# Reshaping a minibinder for prefoldin subunit 4, swap by swap

The surface this binder covered on prefoldin subunit 4, from *Polarella glacialis*, ran along a helix near the start of the target's chain, took in the loop before it, and reached across to the chain's far end. It mixed hydrophobic side chains with polar and charged ones. The binder, a 64-residue miniprotein, met it with two helices.

Target sequence: MTDAVEPKDIEVEKDDQIRINKFSRLNLGYDDLDEEIKALKKSVQTYKDARDEIDACMEDEGILLKIGEAFTPVDEDSVGEKLGKLIDQAEARLSEATDEIEKVKTDLDALKKVLYSKFGNSINLEK

Starting binder: SEEERERIIRNMATILSPLAILFLYFRRLLENGSEEEIREVIRAIRELIEQFMRLERKYEEESR

The predicted pose of the binder on its target:
Amino acid sequence: MTDAVEPKDIEVEKDDQIRINKFSRLNLGYDDLDEEIKALKKSVQTYKDARDEIDACMEDEGILLKIGEAFTPVDEDSVGEKLGKLIDQAEARLSEATDEIEKVKTDLDALKKVLYSKFGNSINLEK
Amino acid sequence: SEEERERIIRNMATILSPLAILFLYFRRLLENGSEEEIREVIRAIRELIEQFMRLERKYEEESR
């Protein structure tokens, strides 16, 4: 412990400022992507569950008998098509966001290594 | 939930030591830095403070 360089003894440089700010921006971006990914997974599951409920009703011949809205077979087909588009859009974004977060994590890990190498136990970048 | 609040607190803590390092740099620049360097470090410090405040808002939302 006494061998560690204290922050006041380390000469902080412009490159350190640049790396610190990049780390902070990426760390926030990681959190935003993580939240989006969780929400997208929930949305995909919700849309798929809704599609399955509609398919089950059509198979039981009961959809035209469930009173609560005006019904025609065209309305059910339109909802199914819309759900399919929503699932496709959500899965496409989920795939893209997953690739993005993996790259962000790689960049964060690289920045952590450089910052820990210089500042040692004077900096804590672990959640 | 309490687990989520604790995670937010740990996240906020990851900003504190980097912020302290930037303040040490800022103090040195006040002695020998250019006006542009001083503006840049102030901007960098503000950015970290803004991130800290964003997490504080999340903490308050999770508490209520």

Each mutant was made from the running best and compared with it. All structures and binding effects here were computed, and only experiments could confirm them.

## E40R

The E40R mutant ranked lower than the starting design and was dropped. Glu40, on the binder's second helix, had formed a salt bridge with the target's Lys14. Arginine still lay against target Lys14 and Gln17, but it replaced an attraction with two neighbouring positive charges, a likely cause of the decline. The binder's Ile21 also lost touch with target Val12 and Ile20.

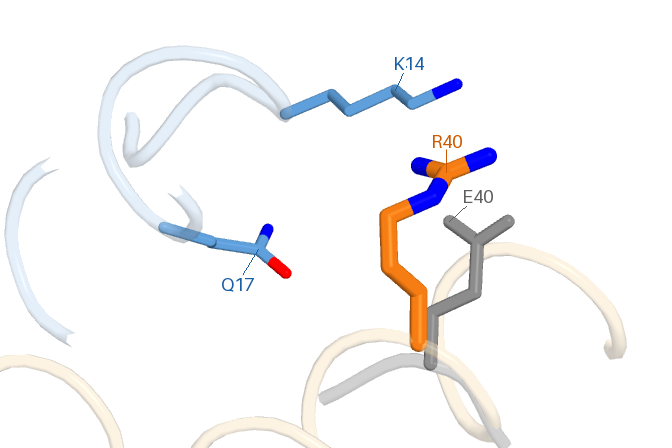
E40R beside target Lys14 and Gln17, with the old binder laid onto the new pose: old side chain gray, new one orange, target residues blue. These views use one predicted model apiece and draw its polar contacts as dashes; some don't hold up in repeat predictions, and the text doesn't count them.

## R43D

Computed binding went up with R43D, which became the running best. Neither side chain at this second-helix position kept up any contact with the target, though the binder's Gln51 gained a hydrogen bond to target Ser24. The contacts offered no direct explanation, so the charge reversal may have acted indirectly.

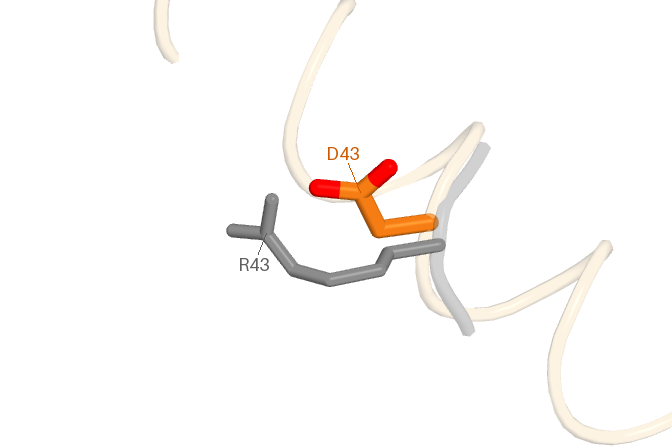
R43D, with no target residue near enough to draw.

## Y25R

Y25R ranked higher and was carried forward alongside R43D. On the binder's first helix, Tyr25 had rested against target Val12, Glu13, Lys14 and Gln17, hydrogen bonding to the Lys14 backbone. Arginine covered the same stretch but bonded to the Val12 backbone and to Gln17. Its long stem and hydrogen-donating tip seemed well suited to this junction of loop and helix. Nearby, binder Arg28 picked up a salt bridge with target Glu11, and binder Glu40 and Val41 engaged target Gln17.

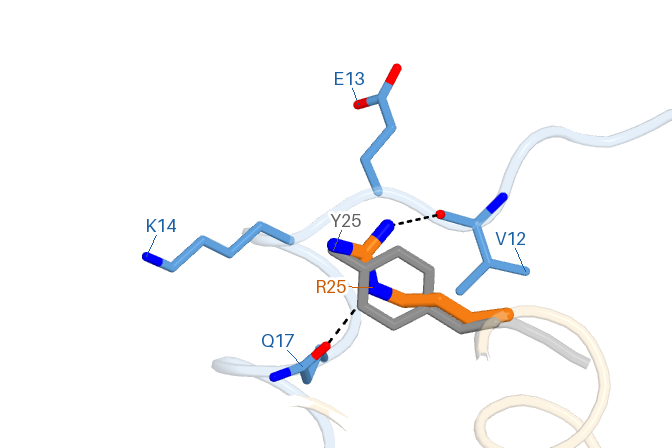
Y25R among the target's Val12, Glu13, Lys14 and Gln17.

## E4K+S17Q

The E4K+S17Q mutant was expected to be a weaker binder. In the first helix, Lys4 removed a like-charge pairing with target Glu35 but only grazed that residue, and binder Lys58 lost its salt bridge to it. The binder's new Gln17 kept serine's contact with target Ile123 and its hydrogen bond to the Asn124 backbone. The lost bridge may have mattered, but neither swap was tested alone.

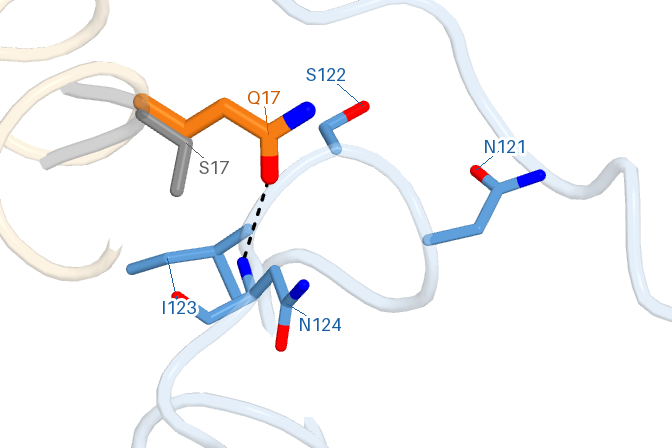
S17Q with target Asn121, Ser122, Ile123 and Asn124.

## A44T+Q51F

Computed binding fell sharply with A44T+Q51F, and the binder could not be placed reliably. On its second helix, Ala44 had sat against target Gln17, while Gln51 had touched target Leu28 and hydrogen bonded to Ser24. Threonine may have crowded a tight spot, or phenylalanine may have been too bulky and nonpolar to stand in for glutamine.

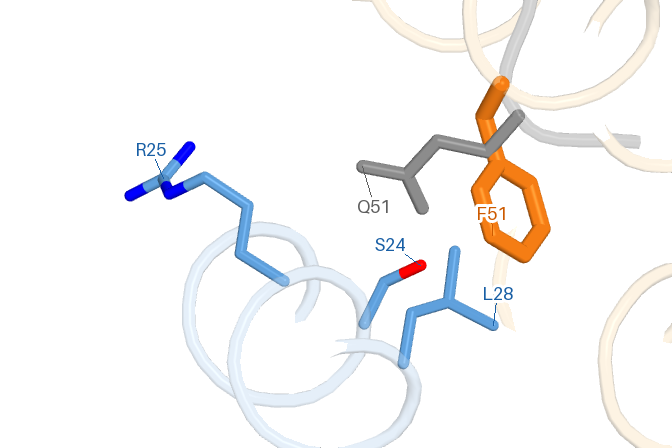
Q51F laid onto the earlier design's pose, near target Ser24, Arg25 and Leu28.

## N11D+R28Q

Together, N11D+R28Q ranked lower than the running best. Binder Asn11 had hydrogen bonded to target Asp31, whereas aspartate set one negative charge beside another. Farther along the first helix, Gln28 traded arginine's salt bridge with target Glu11 for hydrogen bonds to the backbone of target Ile10 and Val12. Both swaps made the binder more negative near acidic residues, so either could have contributed.

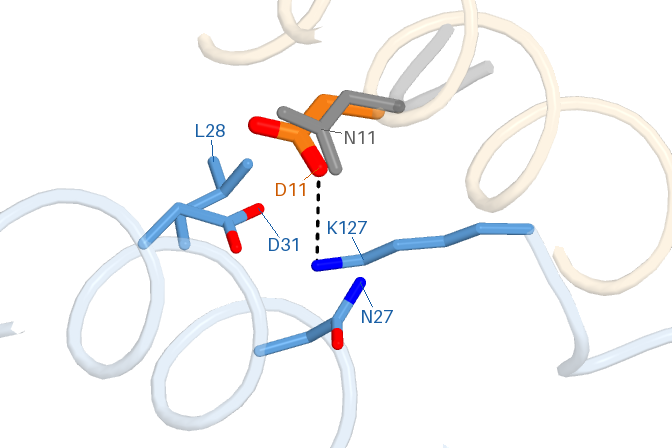
N11D facing target Asn27, Leu28, Asp31 and Lys127.

## R25T

R25T ranked far lower. Of the stretch that the binder's Arg25 had covered, threonine reached only target Val12, and the hydrogen bonds disappeared. Binder Ile21 also slipped away from target Val12 and Ile20. A short, branched side chain apparently could not span this site, even with a polar group.

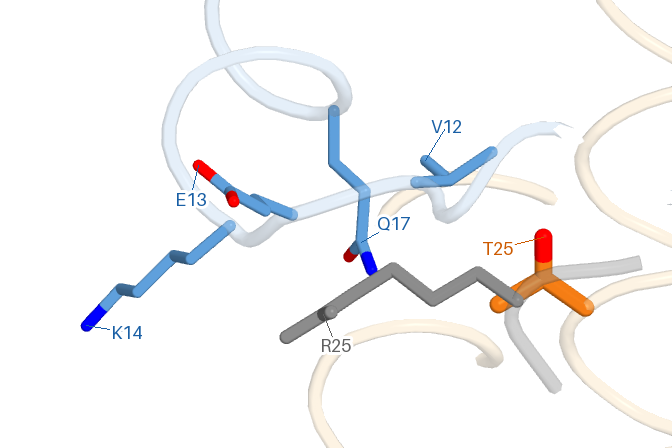
R25T and the target's Val12, Glu13, Lys14 and Gln17.

## P18M

P18M left computed binding about level and was not kept. Pro18, in the binder's first helix, had touched target Ile20 and Ile123, and methionine extended that reach to Ser24 and Leu125. Meanwhile, binder Thr14 exchanged contacts with target Asn27 and Lys127 for others with Asn124 and Leu125. The wider coverage brought no clear benefit.

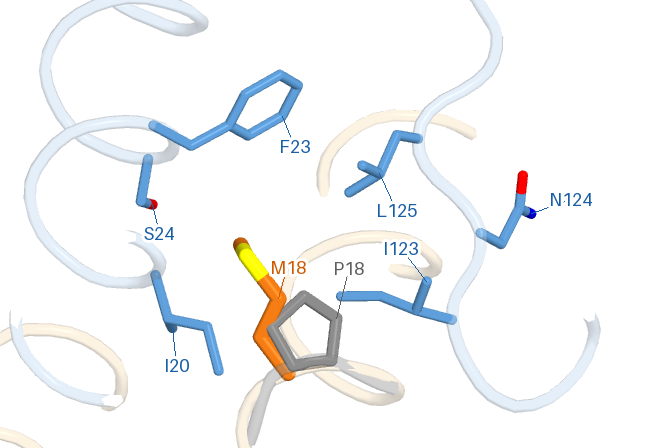
P18M amid target residues including Ile20, Ser24, Ile123 and Leu125.

## R25I

The R25I mutant was expected to be a much weaker binder, and no dependable model of its complex emerged. Isoleucine lacks both the reach and the donor groups with which the binder's arginine had bonded to target Val12 and Gln17. Like threonine, it branches close to the backbone, a shape that seemed to suit this position poorly.

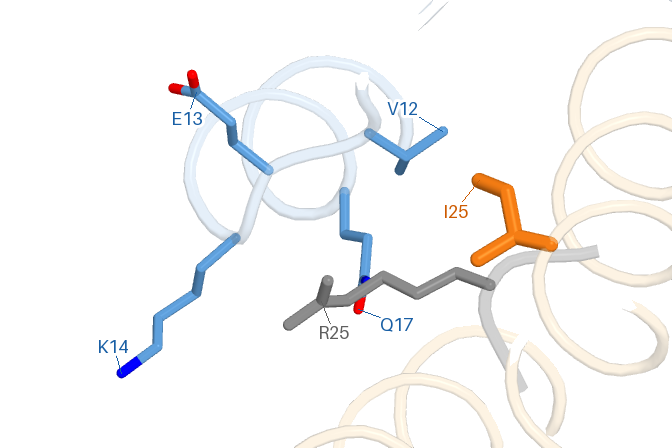
R25I shown with target Val12, Glu13, Lys14 and Gln17.

## I21E

With I21E, computed binding went down steeply, leaving the binder's placement uncertain. Its first-helix Ile21 had nestled among target Val12, Ile20, Phe119 and Ile123, a hydrophobic cluster drawn from both ends of the chain. Glutamate there would probably have had to shed water with no positive partner to compensate.

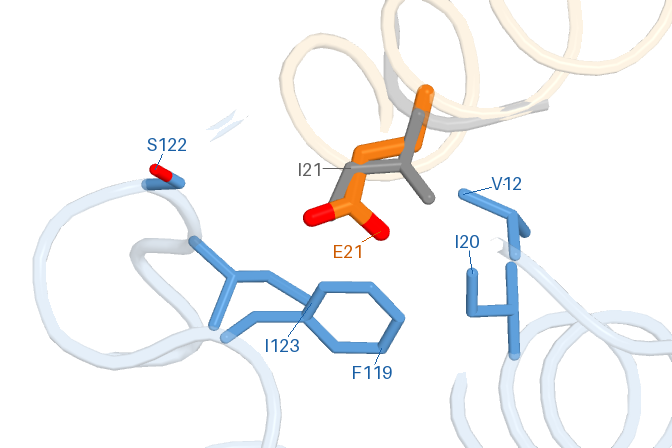
I21E overlaid on the earlier design's pose, with target Val12, Ile20, Phe119, Ser122 and Ile123.

## E4N

E4N ranked about the same, so the running best stood. Asparagine removed the negative charge that binder Glu4 had held near target Glu35 and formed no lasting contact of its own. Binder Lys58 gained a salt bridge with target Asp32. The original repulsion, at the edge of the interface, seemed to have cost little.

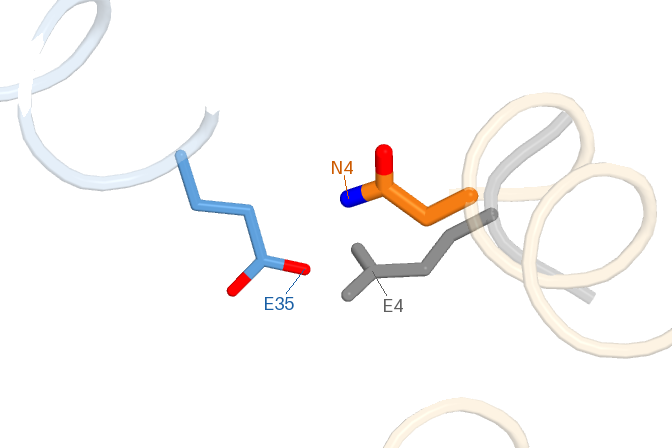
E4N with the target's Glu35.

## L48F

L48F ranked far below the running best and gave no trustworthy bound structure. Leu48, on the binder's second helix, had only brushed target Ile20, Asn21 and Ser24. Light contact need not mean spare room: a rigid ring may have pushed against the target or disturbed the fit between the binder's own helices.

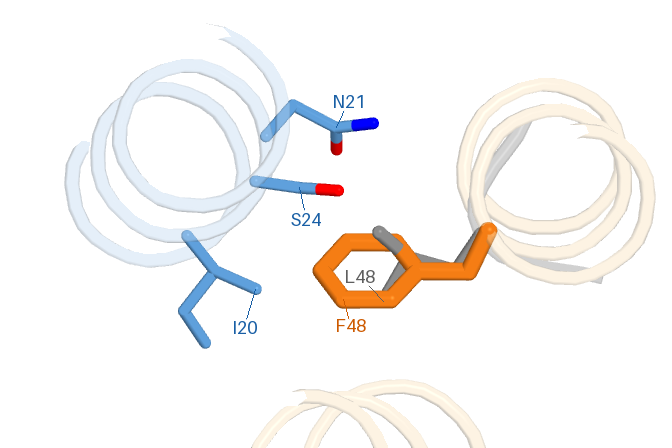
L48F near target Ile20, Asn21 and Ser24.

## I21V

Computed binding was essentially unchanged by I21V, and isoleucine stayed. Although a carbon smaller, valine still met target Val12, Ile20, Phe119 and Ile123. Set beside the glutamate mutant, this suggested that the cluster needed a hydrophobic partner but allowed some latitude in size.

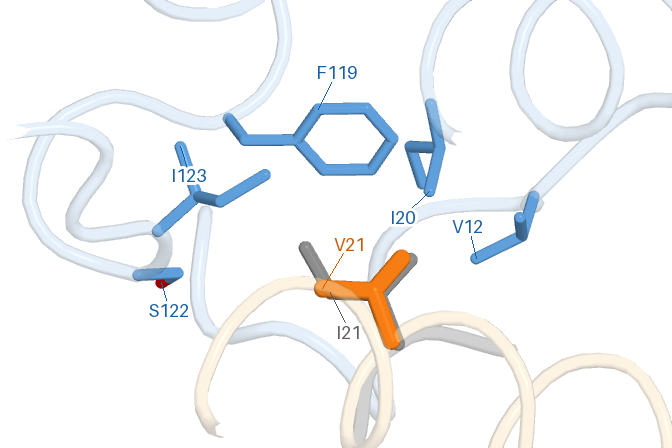
I21V among target Val12, Ile20, Phe119, Ser122 and Ile123.

## L22V+L48V

Much weaker binding was predicted for L22V+L48V, whose position on the target could not be settled. Leu22 on the binder's first helix had leaned on target Gln17 and Ile20, and Leu48 on the second had lightly touched the same area. Valine is shorter and less suited to helices than leucine, so the interface or the fold may have suffered, through either swap or both.

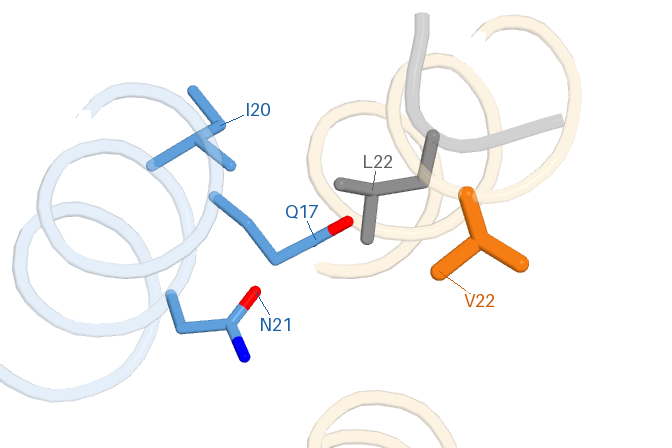
L22V beside target Gln17, Ile20 and Asn21.

## R25M

R25M ranked lower, though less severely than the threonine and isoleucine mutants. Methionine still reached target Val12 and Gln17 but made none of arginine's hydrogen bonds, and binder Arg28 lost its salt bridge with target Glu11. Length appeared to supply part of what this position needed, and a polar tip the rest.

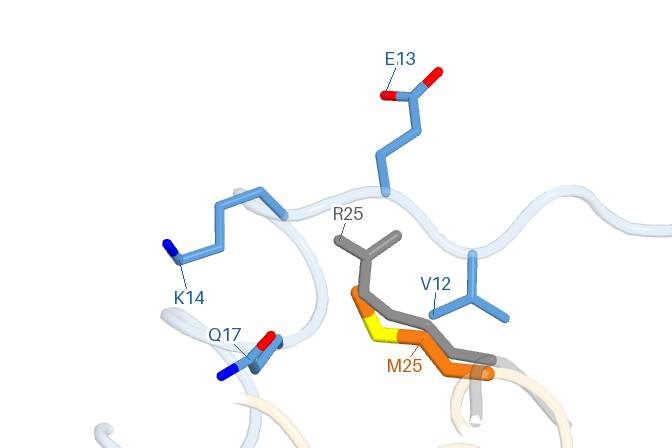
R25M alongside target Val12, Glu13, Lys14 and Gln17.

## N11S

The N11S mutant was expected to bind about as well as the running best and was not adopted. Serine gave up asparagine's contact with target Leu28 while preserving a hydrogen bond to Asp31. A small, neutral donor seemed sufficient here.

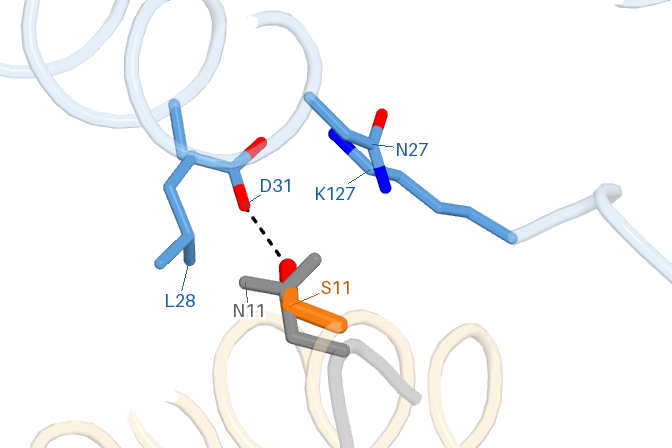
N11S with target Asn27, Leu28, Asp31 and Lys127.

## E40A+K58Q

Computed binding dropped a long way with E40A+K58Q, and the bound arrangement was left in doubt. Toward opposite ends of the binder's second helix, Glu40 had paired with target Lys14, and Lys58 with target Glu35. Neutral replacements could form neither salt bridge, plausibly loosening the helix at both ends, though each swap's share was unknown.

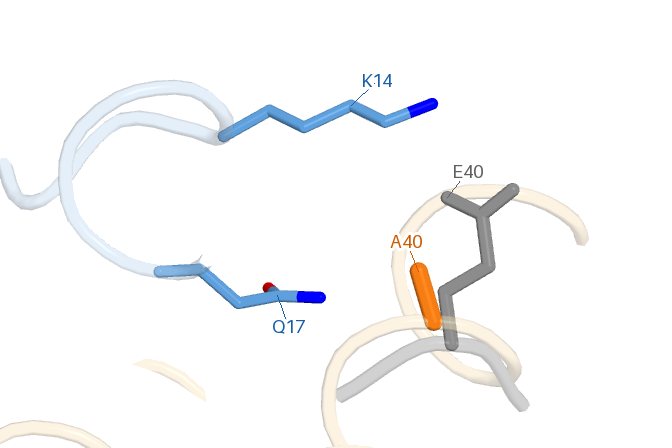
E40A placed on the earlier design's pose, next to target Lys14 and Gln17.

## P18F+M53Q

P18F+M53Q ranked higher and became the running best. Binder Phe18 kept proline's contacts with target Ile20 and Ile123 and added Phe23, Ser24, Leu115 and Leu125. Of these, methionine had not reached Phe23 or Leu115. Binder Thr14 also took over from Ser17 in bonding to the target's Asn124 backbone. Position 53, on the second helix, had no persistent target contact before or after. A ring filling the hydrophobic patch was a plausible explanation, but neither swap was isolated, so the gain belonged to the pair.

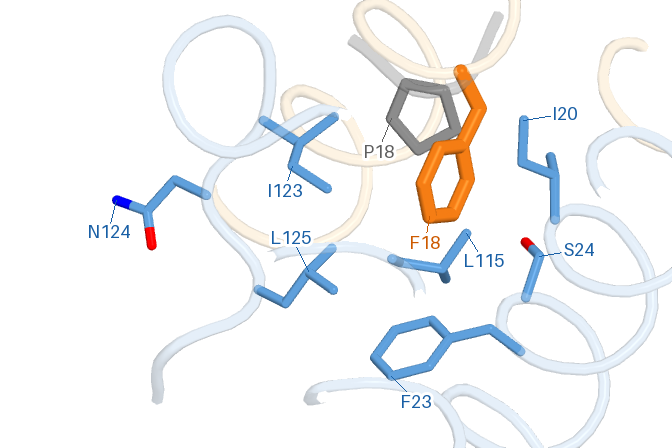
P18F surrounded by target Ile20, Phe23, Ser24, Leu115, Ile123, Asn124 and Leu125.

## The resulting design

The best design overall carried P18F+Y25R+R43D+M53Q. It ranked far higher than the start, and its interface was predicted with confidence.

Final binder: SEEERERIIRNMATILSFLAILFLRFRRLLENGSEEEIREVIDAIRELIEQFQRLERKYEEESR

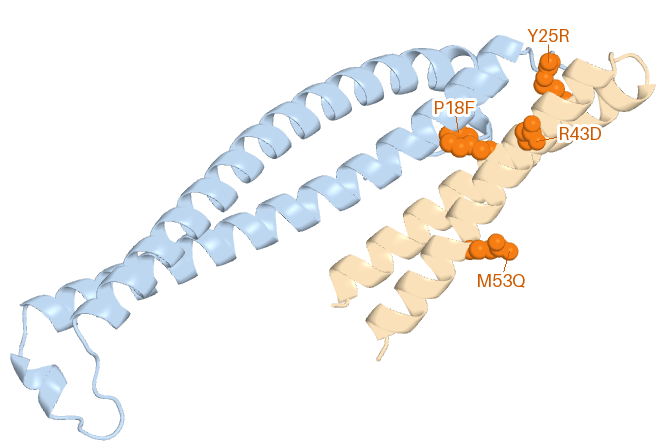
The whole final complex, with the target pale blue, the binder pale orange and side chains that differ from the start as orange spheres.

## What this target wants from a binder

At the centre, the predictions favored hydrophobic side chains against the patch around target Ile20, Phe119 and Ile123. Binder position 21 accepted isoleucine or valine but not glutamate, and phenylalanine at 18 did well in company with Gln53. At binder position 25, they favored arginine, long enough to lie along target Val12 through Lys14 and able to hydrogen bond there and to Gln17. Tyrosine and methionine ranked below it, and short, branched residues far below.

Around that centre, the preferred designs kept complementary charges: binder Glu40 with target Lys14, binder Arg28 with target Glu11, and binder Lys58 with target Glu35, although the last two were changed only in double mutants. They also held asparagine or serine at binder position 11, opposite target Asp31, and aspartate at 43, despite its lack of direct contact.

The predictions argued against placing like charges beside target Lys14 or, less certainly, Asp31, and against enlarging binder Leu48 to phenylalanine. On the evidence of paired swaps, they also favored leaving the binder's Leu22, Ala44 and Gln51 as they were.